Study questions on a nanobody against a MarR family transcriptional regulator from Streptomyces

How does a binder grip a surface that offers very different chemistry within a few residues? This site sets positively charged arginines beside small, flat alanines, with a loop rich in proline nearby. Charge has to be answered with charge, and nonpolar patches have to be covered without burying polar groups that find no partner. The binder is a nanobody, which meets the target through three variable loops (CDR1, CDR2 and CDR3) and part of its framework. All structures and binding effects here come from computation, not from experiment.

Target sequence: MPHSPDAPLDRLVKAVTSLSYALGRSRVHEELTASVGVTVERPEIALLRVLYASPEPLRVTDLAARLLVRSPHVTRQVARLEAAGLVRRVPDALDHRTHLLSTTAHGRQVVDRIDQGMRDSFRATLDDMTDRQLADAAEVMERLAADAAARHEEPHPAPPPTRGGG
Starting nanobody sequence: QVQLQESGGGLVQPGGSLRLSCSASGSTFSNLAMGWYRQALGKQRELVANINTDGREFYIDSVKGRFTISRDNAKNMVYLQMNSLKPEDTAVYFCNAEDVSLPASSAGAAYWGQGTQVTVSS

Structure prediction before any mutation:
Amino acid sequence: MPHSPDAPLDRLVKAVTSLSYALGRSRVHEELTASVGVTVERPEIALLRVLYASPEPLRVTDLAARLLVRSPHVTRQVARLEAAGLVRRVPDALDHRTHLLSTTAHGRQVVDRIDQGMRDSFRATLDDMTDRQLADAAEVMERLAADAAARHEEPHPAPPPTRGGG
Amino acid sequence: QVQLQESGGGLVQPGGSLRLSCSASGSTFSNLAMGWYRQALGKQRELVANINTDGREFYIDSVKGRFTISRDNAKNMVYLQMNSLKPEDTAVYFCNAEDVSLPASSAGAAYWGQGTQVTVSS
């Protein structure tokens, strides 16, 4: 049964779906990373953001937990980011067998440039919106992102492929 | 507190060479990850080369094969040898340090020199 009386909510569902598709196909990421002389994939930017936001260096396991992915995934991403000069390993004073991870100044600059490009794009697109409208939209997006993150878990064994259902 | 002093900039013709030097004081040099950045007029500061505490080097693609970063821990010095210089290399070059030994260091706590001008012009 359609939810026609829920027109604002229906609009939101469609808008989120459309935005997710559009962001997956955007060339802005490629253009910004080209301007800094390195190629960085979107999951790697997410890792950089977590390191950048952290007041202290992090272990691979800490990153995996915060990014909601498995540790071998993070290890491969870190290796690529280290090879690109965006992260470095630092010694763990409490456990010499482990290395902590930190952004370099270059890695922080890449994140800053991407964030500035997004703010410039938002400002140009949303110039006629009030601060209240932007704050309300941000709250909606934050709630949806938090809900999506809360539902994410390590992959479970999947049922056989021919059973149907998701 | 780390203090950095660059030297070696100047005017050079295309195809020429320069060697930049940076002295570091105020911390144990072997704990410093060192780098060179540059800022052309009207542009943001960009990485040129890094050298980590263990000697691993990184270069951006546009300078790879032309520039060489090196460090001398006995003299507390980092160097950037710049060969085959191009007009596009014209910028103020900054030395950068990050002390990896400090447990309280926050993301973004980088030390910078005052910069040295490199101009490549015919």
């Amino acid at each position: 049964m359609p939810h026609s009386p829920d027109a604002p909510l229906d609009r939101l569902v469609k808008a989120v779906t459309s935005l997710s598709y559009a962001l997956g196909r955007s060339r802005v990421h490629e253009e910004l990373t080209a301007s800094v002389g390195v190629t960085v994939e979107r999951p790697e930017i997410a890792l950089l953001r977590v390191l950048y936001a952290s007041p202290e260096p992090l272990r691979v396991t800490d990153l995996a937990a915060r990014l909601l992915v498995r540790s071998p995934h993070v290890t491969r991403q870190v290796a690529r980011l280290e090879a690109a000069g965006l992260v470095r390993r630092v010694p763990d004073a409490l456990d010499h067998r482990t290395h902590l991870l930190s952004t370099t100044a270059h890695g922080r600059q890449v994140v800053d440039r991407i964030d500035q490009g997004m703010r410039d794009s938002f400002r140009a697109t949303l110039d006629d919106m009030t601060d209240r409208q932007l704050a309300d939209a941000a709250e909606v997006m934050e709630r949806l992102a938090a809900d999506a993150a809360a539902r994410h878990e390590e992959p479970h064994p999947a049922p056989p492929p021919t059973r149907g259902g998701g | 507190q780390v203090q950095l002093q660059e030297s070696g900039g100047g005017l050079v013709q295309p195809g020429g060479s320069l060697r930049l030097s940076c002295s570091a004081s105020g911390s144990t040099f072997s704990n410093l990850a060192m780098g060179w950045y540059r800022q052309a007029l009207g542009k943001q500061r960009e990485l040129v080369a890094n050298i980590n505490t263990d000697g691993r080097e990184f270069y951006i693609d546009s300078v790879k094969g032309r520039f060489t970063i090196s460090r001398d821990n006995a003299k507390n010095m980092v160097y950037l040898q710049m060969n085959s210089l191009k007009p596009e290399d014209t910028a103020v070059y900054f030395c950068n340090a990050e002390d990896v030994s400090l447990p309280a260091s926050s993301a973004g706590a980088a030390y910078w020199g005052q910069g040295t001008q490199v101009t490549v012009s015919s």

In the starting model, binder Glu98 forms salt bridges with target Arg88 and Arg108, binder Phe58 covers target Ala83, Ala84 and Gly85, and binder Val100 packs against target Val90. Framework residues Tyr37, Gln44, Arg45, Leu47 and Trp112 hold the flank around target Ala105, His106, Gln109 and Arg113. Each round below changes the incumbent, the best design so far.

Round 1.
Q: The replacements are A33F in CDR1, which turns a tiny side chain into a large aromatic one, and R56S in CDR2, which turns a positive charge into a small polar group. How does the pair fare?
A: It outperforms the starting design in silico and becomes the incumbent. Ala33 touches only target Arg88, whereas Phe33 packs against both Arg88 and Thr104. Arg56 gives up a salt bridge with target Glu82, but it also sits near the like charge of Arg89, and Ser56 makes no lasting contact. The larger surface of Phe33 probably helps, though the two changes are not separated.

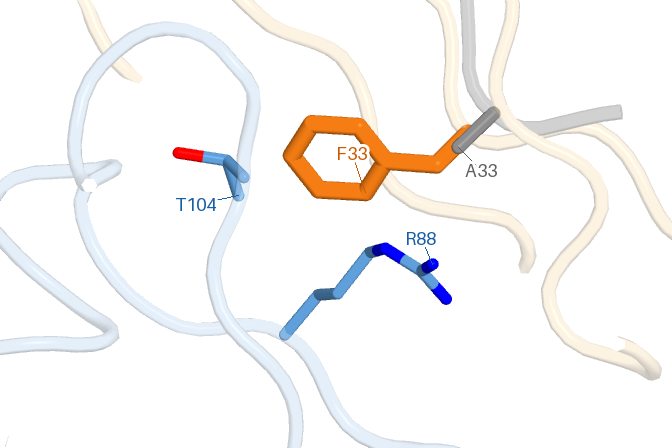
Close-up of A33F beside target residues Arg88 and Thr104, with the old side chain in gray, the new one in orange and the target in blue. Only one of the repeated predictions is pictured each time, with dashes for its possible hydrogen bonds; only those that persist from model to model count as bonds in the text.

Round 2.
Q: F33S puts a small polar side chain in CDR1, and A104H puts a larger, polar ring in CDR3. What does the pair do?
A: It is predicted to be strongly deleterious, so the incumbent stays. Phe33 packs on target Arg88 and Thr104, while Ala104 makes only marginal contact near Arg88 and Arg108. The model of the variant is too uncertain to show what replaces them. Serine is too small to cover what phenylalanine covers, which may contribute, but the share of each change is unknown.

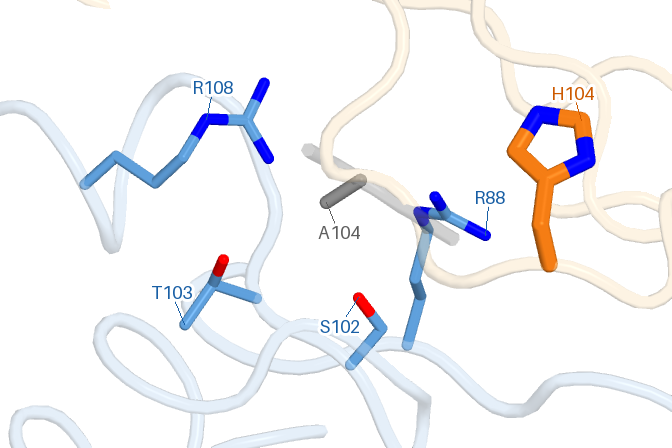
Close-up of A104H, with the variant laid onto the earlier design's pose, near target residues Arg88, Ser102, Thr103 and Arg108.

Round 3.
Q: Two CDR3 positions change together: L102P swaps a flexible nonpolar side chain for a rigid one, and A104Y swaps a tiny side chain for a large aromatic one with a hydroxyl. What is the result?
A: The pair scores above the incumbent in the predictions, and both replacements are carried forward. Leu102 and Ala104 make only marginal contacts. Afterwards Pro102 packs on target Ala93, and Tyr104 packs on Pro57, Val90 and Leu100 while hydrogen bonding to the backbone of Pro91 and Ala93. The binder also shifts in the model, and Glu98 trades a hydrogen bond to the backbone of Ala105 for packing on Arg88. Tyrosine's mix of aromatic surface and polar hydroxyl plausibly suits this loop, but the gain belongs to the pair.

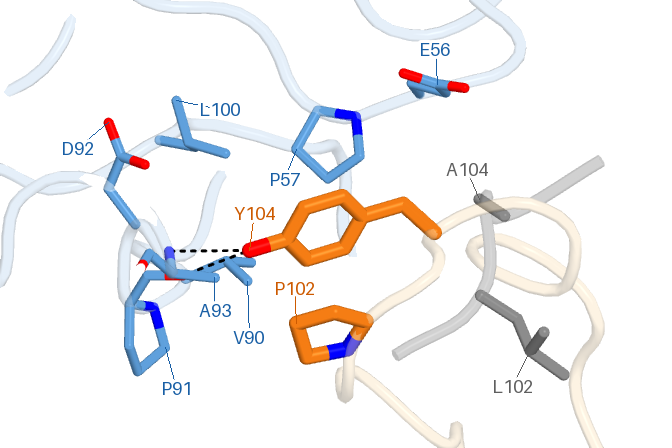
Close-up of A104Y and L102P, with the old binder laid onto the new pose, near target residues Pro57, Val90, Pro91 and Ala93.

Round 4.
Q: F33V trims the CDR1 aromatic to a small branched side chain, and E98F replaces a CDR3 acid with an uncharged aromatic. How does this score?
A: Far below the incumbent in silico, so neither replacement is kept. Glu98 has salt bridges with target Arg88 and Arg108, and Phe33 packs on Arg88 and Thr104. No reliable arrangement emerges for the variant. Phenylalanine cannot pair with the arginines' charge, a likely part of the loss, although F33V may add to it.

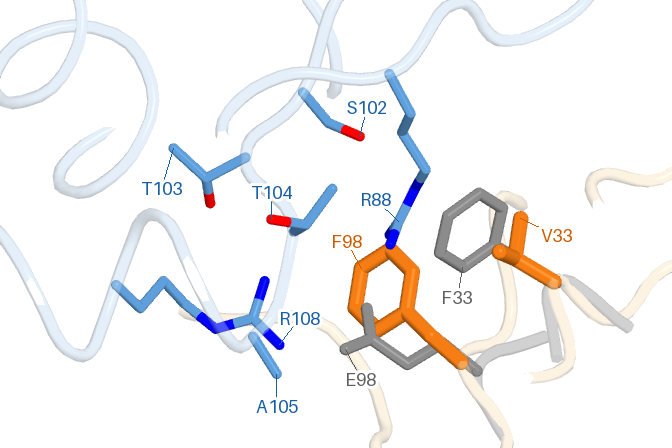
Close-up of E98F and F33V, with the variant laid onto the earlier design's pose, near target residues Arg88, Thr104 and Arg108.

Round 5.
Q: F33V appears again, this time with E98K, which reverses the charge in CDR3. What is the effect?
A: The combination is computed to be highly unfavorable, and the incumbent is unchanged. The same two anchors are altered, and again the modelled complex is not trustworthy enough to read new contacts. A lysine facing target Arg88 and Arg108 would put like charges together, which probably hurts. Because F33V is present both times, its own cost remains hidden.

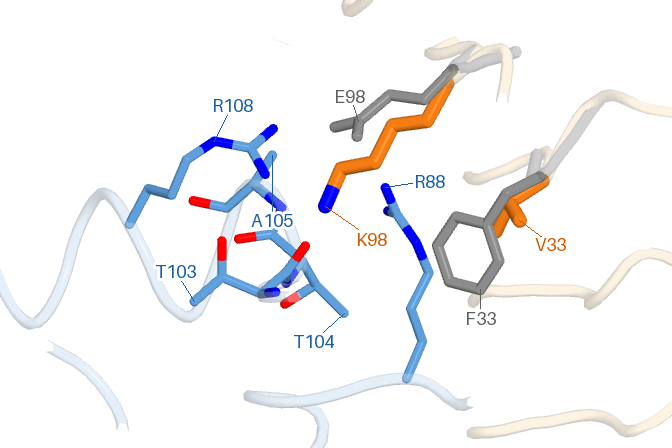
Close-up of E98K and F33V, with the variant laid onto the earlier design's pose, near target residues Arg88, Thr104 and Arg108.

Round 6.
Q: Y104E is made alone, exchanging an aromatic CDR3 side chain for a negatively charged one. Does the position tolerate it?
A: No: it is predicted to be very harmful, and Tyr104 stays. The tyrosine's packing on target Pro57, Val90 and Leu100 disappears, as do its hydrogen bonds to the backbone of Pro91 and Ala93, and Glu104 finds no stable partner. Glu98 regains its hydrogen bond to the backbone of Ala105, which does not compensate. A charged side chain is presumably a poor substitute in a largely nonpolar setting.

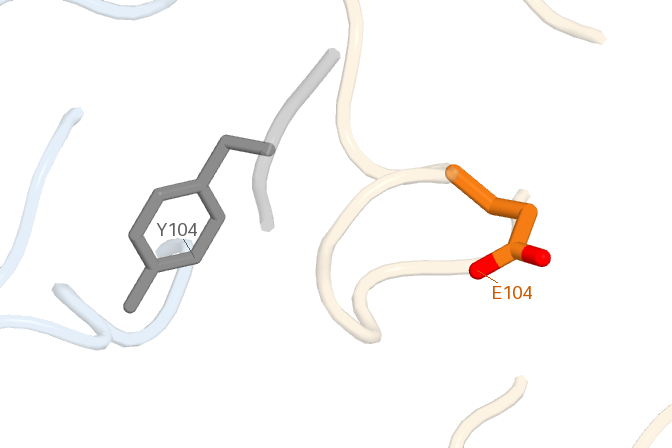
Close-up of Y104E, with the old binder laid onto the new pose and no target residue close enough to be drawn.

Round 7.
Q: F33N makes the CDR1 position polar, and V100P puts a rigid ring in the middle of CDR3. Where does the pair land?
A: It underperforms the incumbent by a wide margin in silico and is dropped. Phe33 packs on target Arg88 and Thr104, and Val100 packs on Val90, but the variant gives no dependable pose to compare. Asparagine offers less nonpolar surface than phenylalanine, a possible factor, and the effect of V100P cannot be isolated.

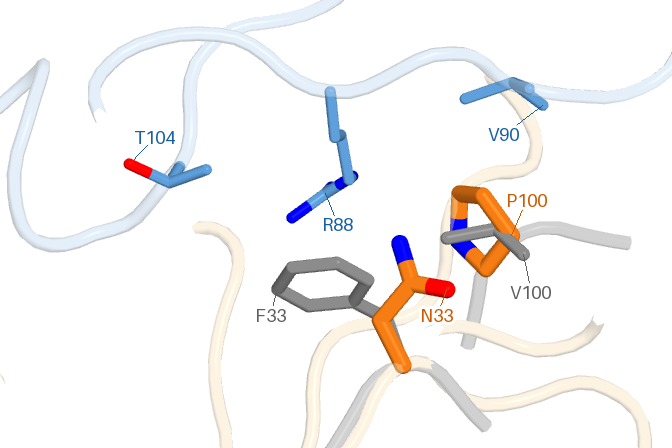
Close-up of F33N and V100P, with the variant laid onto the earlier design's pose, near target residues Arg88, Val90 and Thr104.

Round 8.
Q: F58Y adds a hydroxyl to an aromatic side chain in CDR2. What changes?
A: Very little: it is predicted to be neutral, and the incumbent keeps Phe58. Both side chains pack on target Ala83, Ala84 and Gly85. Tyr58 adds a hydrogen bond to the backbone of Ala84, yet this brings no predicted gain, and the contacts alone do not say why.

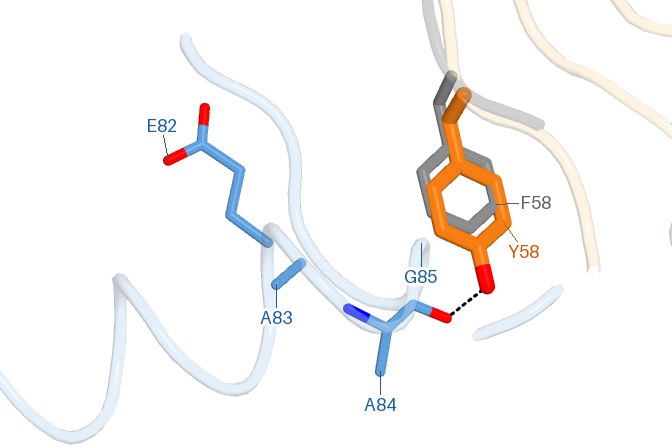
Close-up of F58Y near target residues Glu82, Ala83, Ala84 and Gly85.

Round 9.
Q: F33Y makes the same kind of change in CDR1, adding a hydroxyl to an aromatic ring. Is the outcome the same?
A: It is not, since this replacement scores below the incumbent in the predictions and Phe33 remains. Phenylalanine and tyrosine both pack on target Arg88 and Thr104, so the listed contacts do not explain the loss. One possibility is that the added hydroxyl finds no partner.

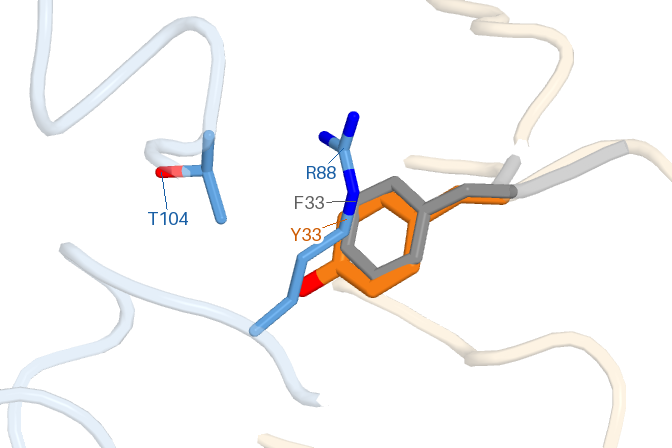
Close-up of F33Y near target residues Arg88 and Thr104.

Round 10.
Q: Two CDR2 positions change: N52L turns a polar side chain nonpolar, and F58R turns an aromatic one into a long positive one. How do they do together?
A: They are computed to be severely unfavorable, and both are rejected. Asn52 hydrogen bonds to the backbone of target Arg89, and Phe58 packs on Ala83, Ala84 and Gly85. The variant's pose is too doubtful to interpret. Leucine cannot make the hydrogen bond that asparagine's side chain makes, which may matter, but the two effects are entangled.

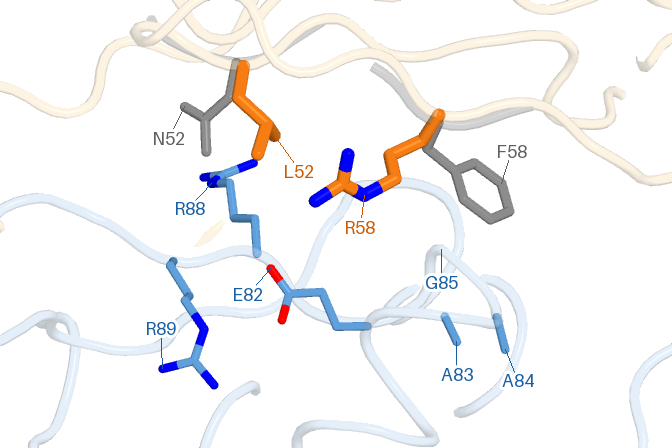
Close-up of F58R and N52L, with the variant laid onto the earlier design's pose, near target residues Ala83, Ala84, Gly85 and Arg89.

Round 11.
Q: N50S in CDR2 and N96G in CDR3 both shrink a polar side chain. Does it matter?
A: Yes, the pair is predicted to be strongly deleterious, so both asparagines stay. Their own contacts are faint, Asn50 near target Gly85 and Thr104 and Asn96 near Ala105, and both vanish. The larger changes lie elsewhere: Tyr37 loses its packing on His106 and its hydrogen bond to that residue's backbone, and Gln44 no longer packs on Arg113. Glu98 gains a hydrogen bond to the backbone of Ala105. The damage may therefore be indirect, through the framework flank.

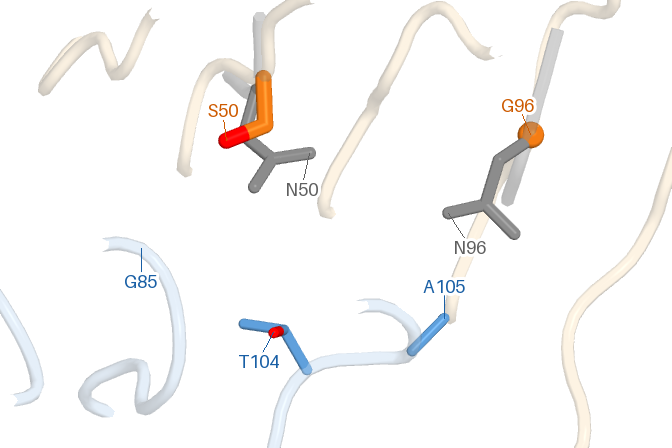
Close-up of N50S and N96G near target residues Gly85, Thr104 and Ala105.

Round 12.
Q: E98W replaces the CDR3 acid with a bulky aromatic, and Y104F removes only a hydroxyl. What follows?
A: The pair falls far below the incumbent in silico and is not adopted. At stake are Glu98's salt bridges with target Arg88 and Arg108, and Tyr104's hydrogen bonds to the backbone of Pro91 and Ala93. No confident model shows what takes their place. Tryptophan carries no charge to offer the arginines, a likely contributor, while the cost of Y104F alone stays unknown.

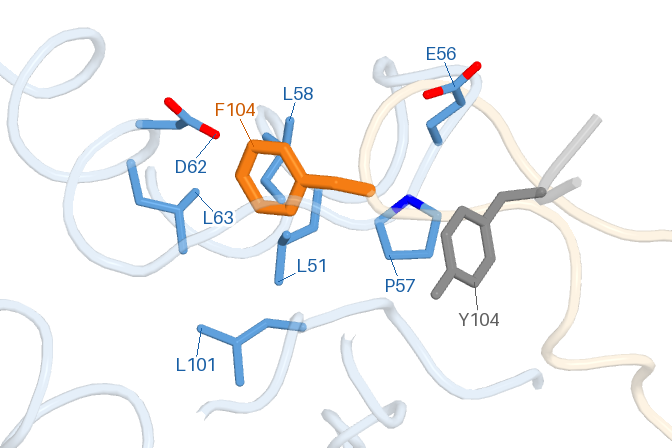
Close-up of Y104F, with the variant laid onto the earlier design's pose, near target residues Glu56, Pro57 and Leu58.

Round 13.
Q: N96T is tested by itself in CDR3, trading one polar side chain for another. Is it harmless?
A: It is predicted to be harmful, though not drastically, and Asn96 is retained. The faint contact with target Ala105 goes. So do Gln44's packing on Arg113 and Trp112's packing on Ala105, while Glu98 gains a hydrogen bond to the backbone of Ala105. As in round 11, the visible losses are mostly at the framework, which hints that position 96 supports the pose more than it touches the target.

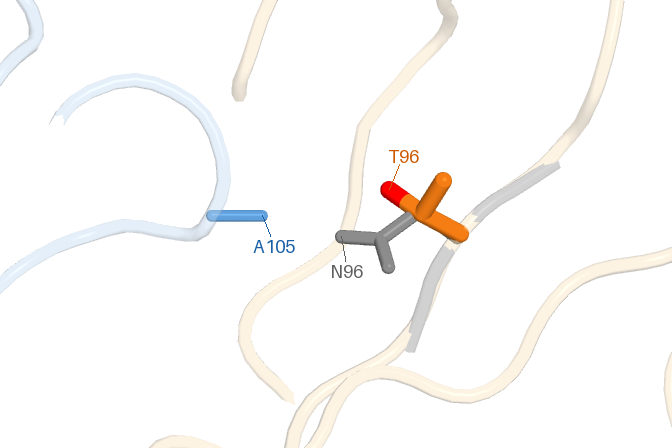
Close-up of N96T near target residue Ala105.

Round 14.
Q: V100I lengthens a nonpolar CDR3 side chain by one carbon. What does that do?
A: It is predicted to be beneficial, and Ile100 joins the incumbent. Val100 packs on target Val90, and Ile100 packs on both Val90 and Arg88. The extra nonpolar surface is the probable reason, and no other replacement shares the credit.

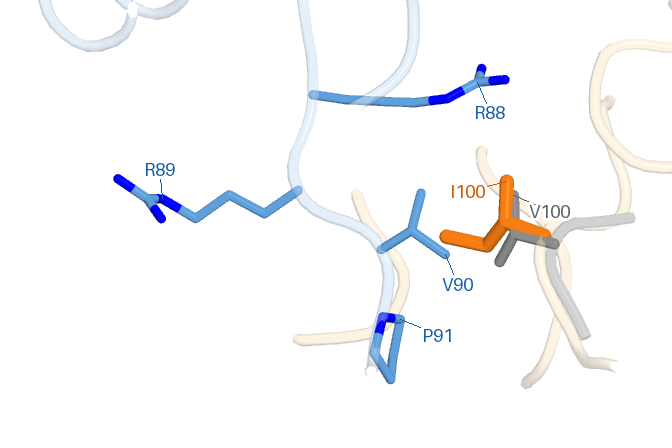
Close-up of V100I near target residues Arg88, Arg89, Val90 and Pro91.

Round 15.
Q: F58L gives CDR2 a smaller, non-aromatic side chain, and A107V enlarges a nonpolar one in CDR3. How does the pair compare?
A: It scores above the incumbent in the predictions, and both replacements are carried forward. Leu58 still packs on target Ala83 and Gly85 but gives up Ala84. Val107 packs firmly on Pro57, where Ala107 makes only slight contact. Added nonpolar surface at position 107 may explain the gain, but the pair is never split.

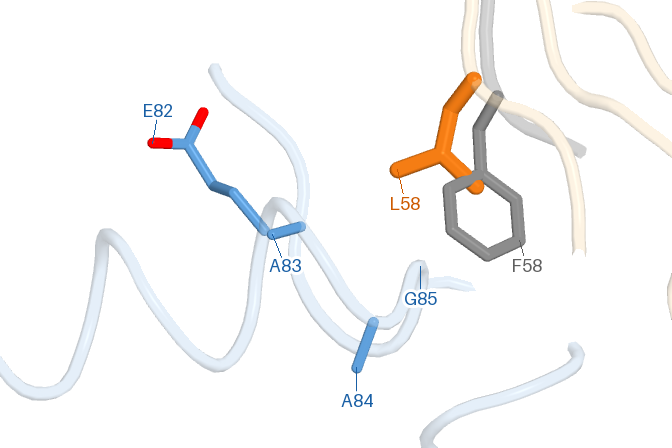
Close-up of F58L near target residues Glu82, Ala83, Ala84 and Gly85.

Round 16.
Q: D54N removes a negative charge from CDR2, and P102G strips a CDR3 position of its side chain. What is the verdict?
A: The pair is computed to be deeply unfavorable, and the incumbent stands. Asp54 has no lasting contact with the target, while Pro102 packs on Ala93. The variant's pose is unreliable. Glycine has no side chain to pack with, a plausible part of the loss, but D54N cannot be cleared of blame.

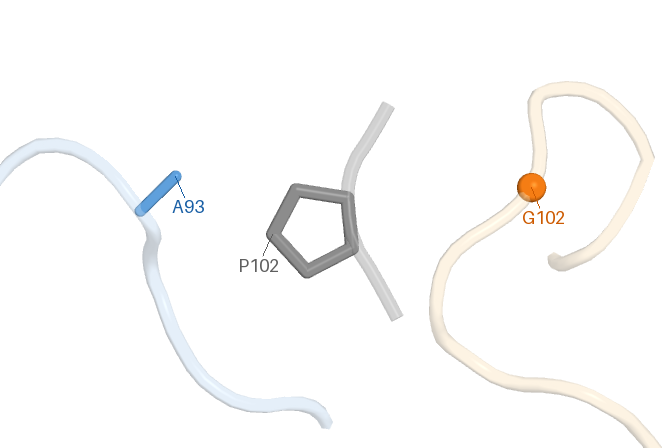
Close-up of P102G, with the variant laid onto the earlier design's pose, near target residue Ala93.

The best design overall is therefore the incumbent from round 15, carrying A33F, R56S, F58L, V100I, L102P, A104Y and A107V. It is predicted to be far better than the start, with a confidently modelled interface.

Final nanobody sequence: QVQLQESGGGLVQPGGSLRLSCSASGSTFSNLFMGWYRQALGKQRELVANINTDGSELYIDSVKGRFTISRDNAKNMVYLQMNSLKPEDTAVYFCNAEDISPPYSSVGAAYWGQGTQVTVSS

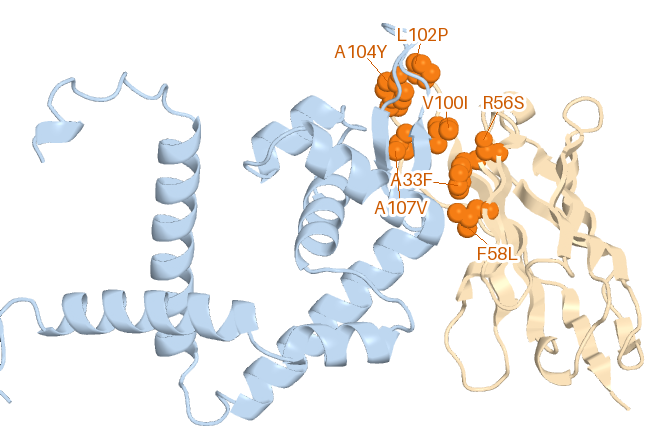
The whole final complex, with the target in pale blue, the binder in pale orange and the side chains that differ from the start as orange spheres.

What does this target want from a binder? The predictions favor an acid at position 98, facing target Arg88 and Arg108; phenylalanine, lysine and tryptophan all fail there, though always alongside another change. They favor phenylalanine at 33, where tyrosine alone is worse and smaller side chains appear only in failing pairs. Tyrosine at 104 serves the loop around Pro57, Pro91 and Ala93, and glutamate there is clearly disfavored.

Nonpolar side chains suit the neighboring positions: isoleucine at 100 on its own evidence, and proline at 102 and valine at 107 on the evidence of pairs. Position 58 accepts phenylalanine or tyrosine equally, and leucine within a successful pair, to cover the patch around Ala83 and Gly85. Asn52 is best kept for its hydrogen bond to the backbone of Arg89, though only a pair tests it. Asn96 deserves care despite its faint contact, because changing it coincides with losses among framework residues that hold the flank. Finally, a new hydrogen bond is no guarantee of a better prediction, as F58Y shows.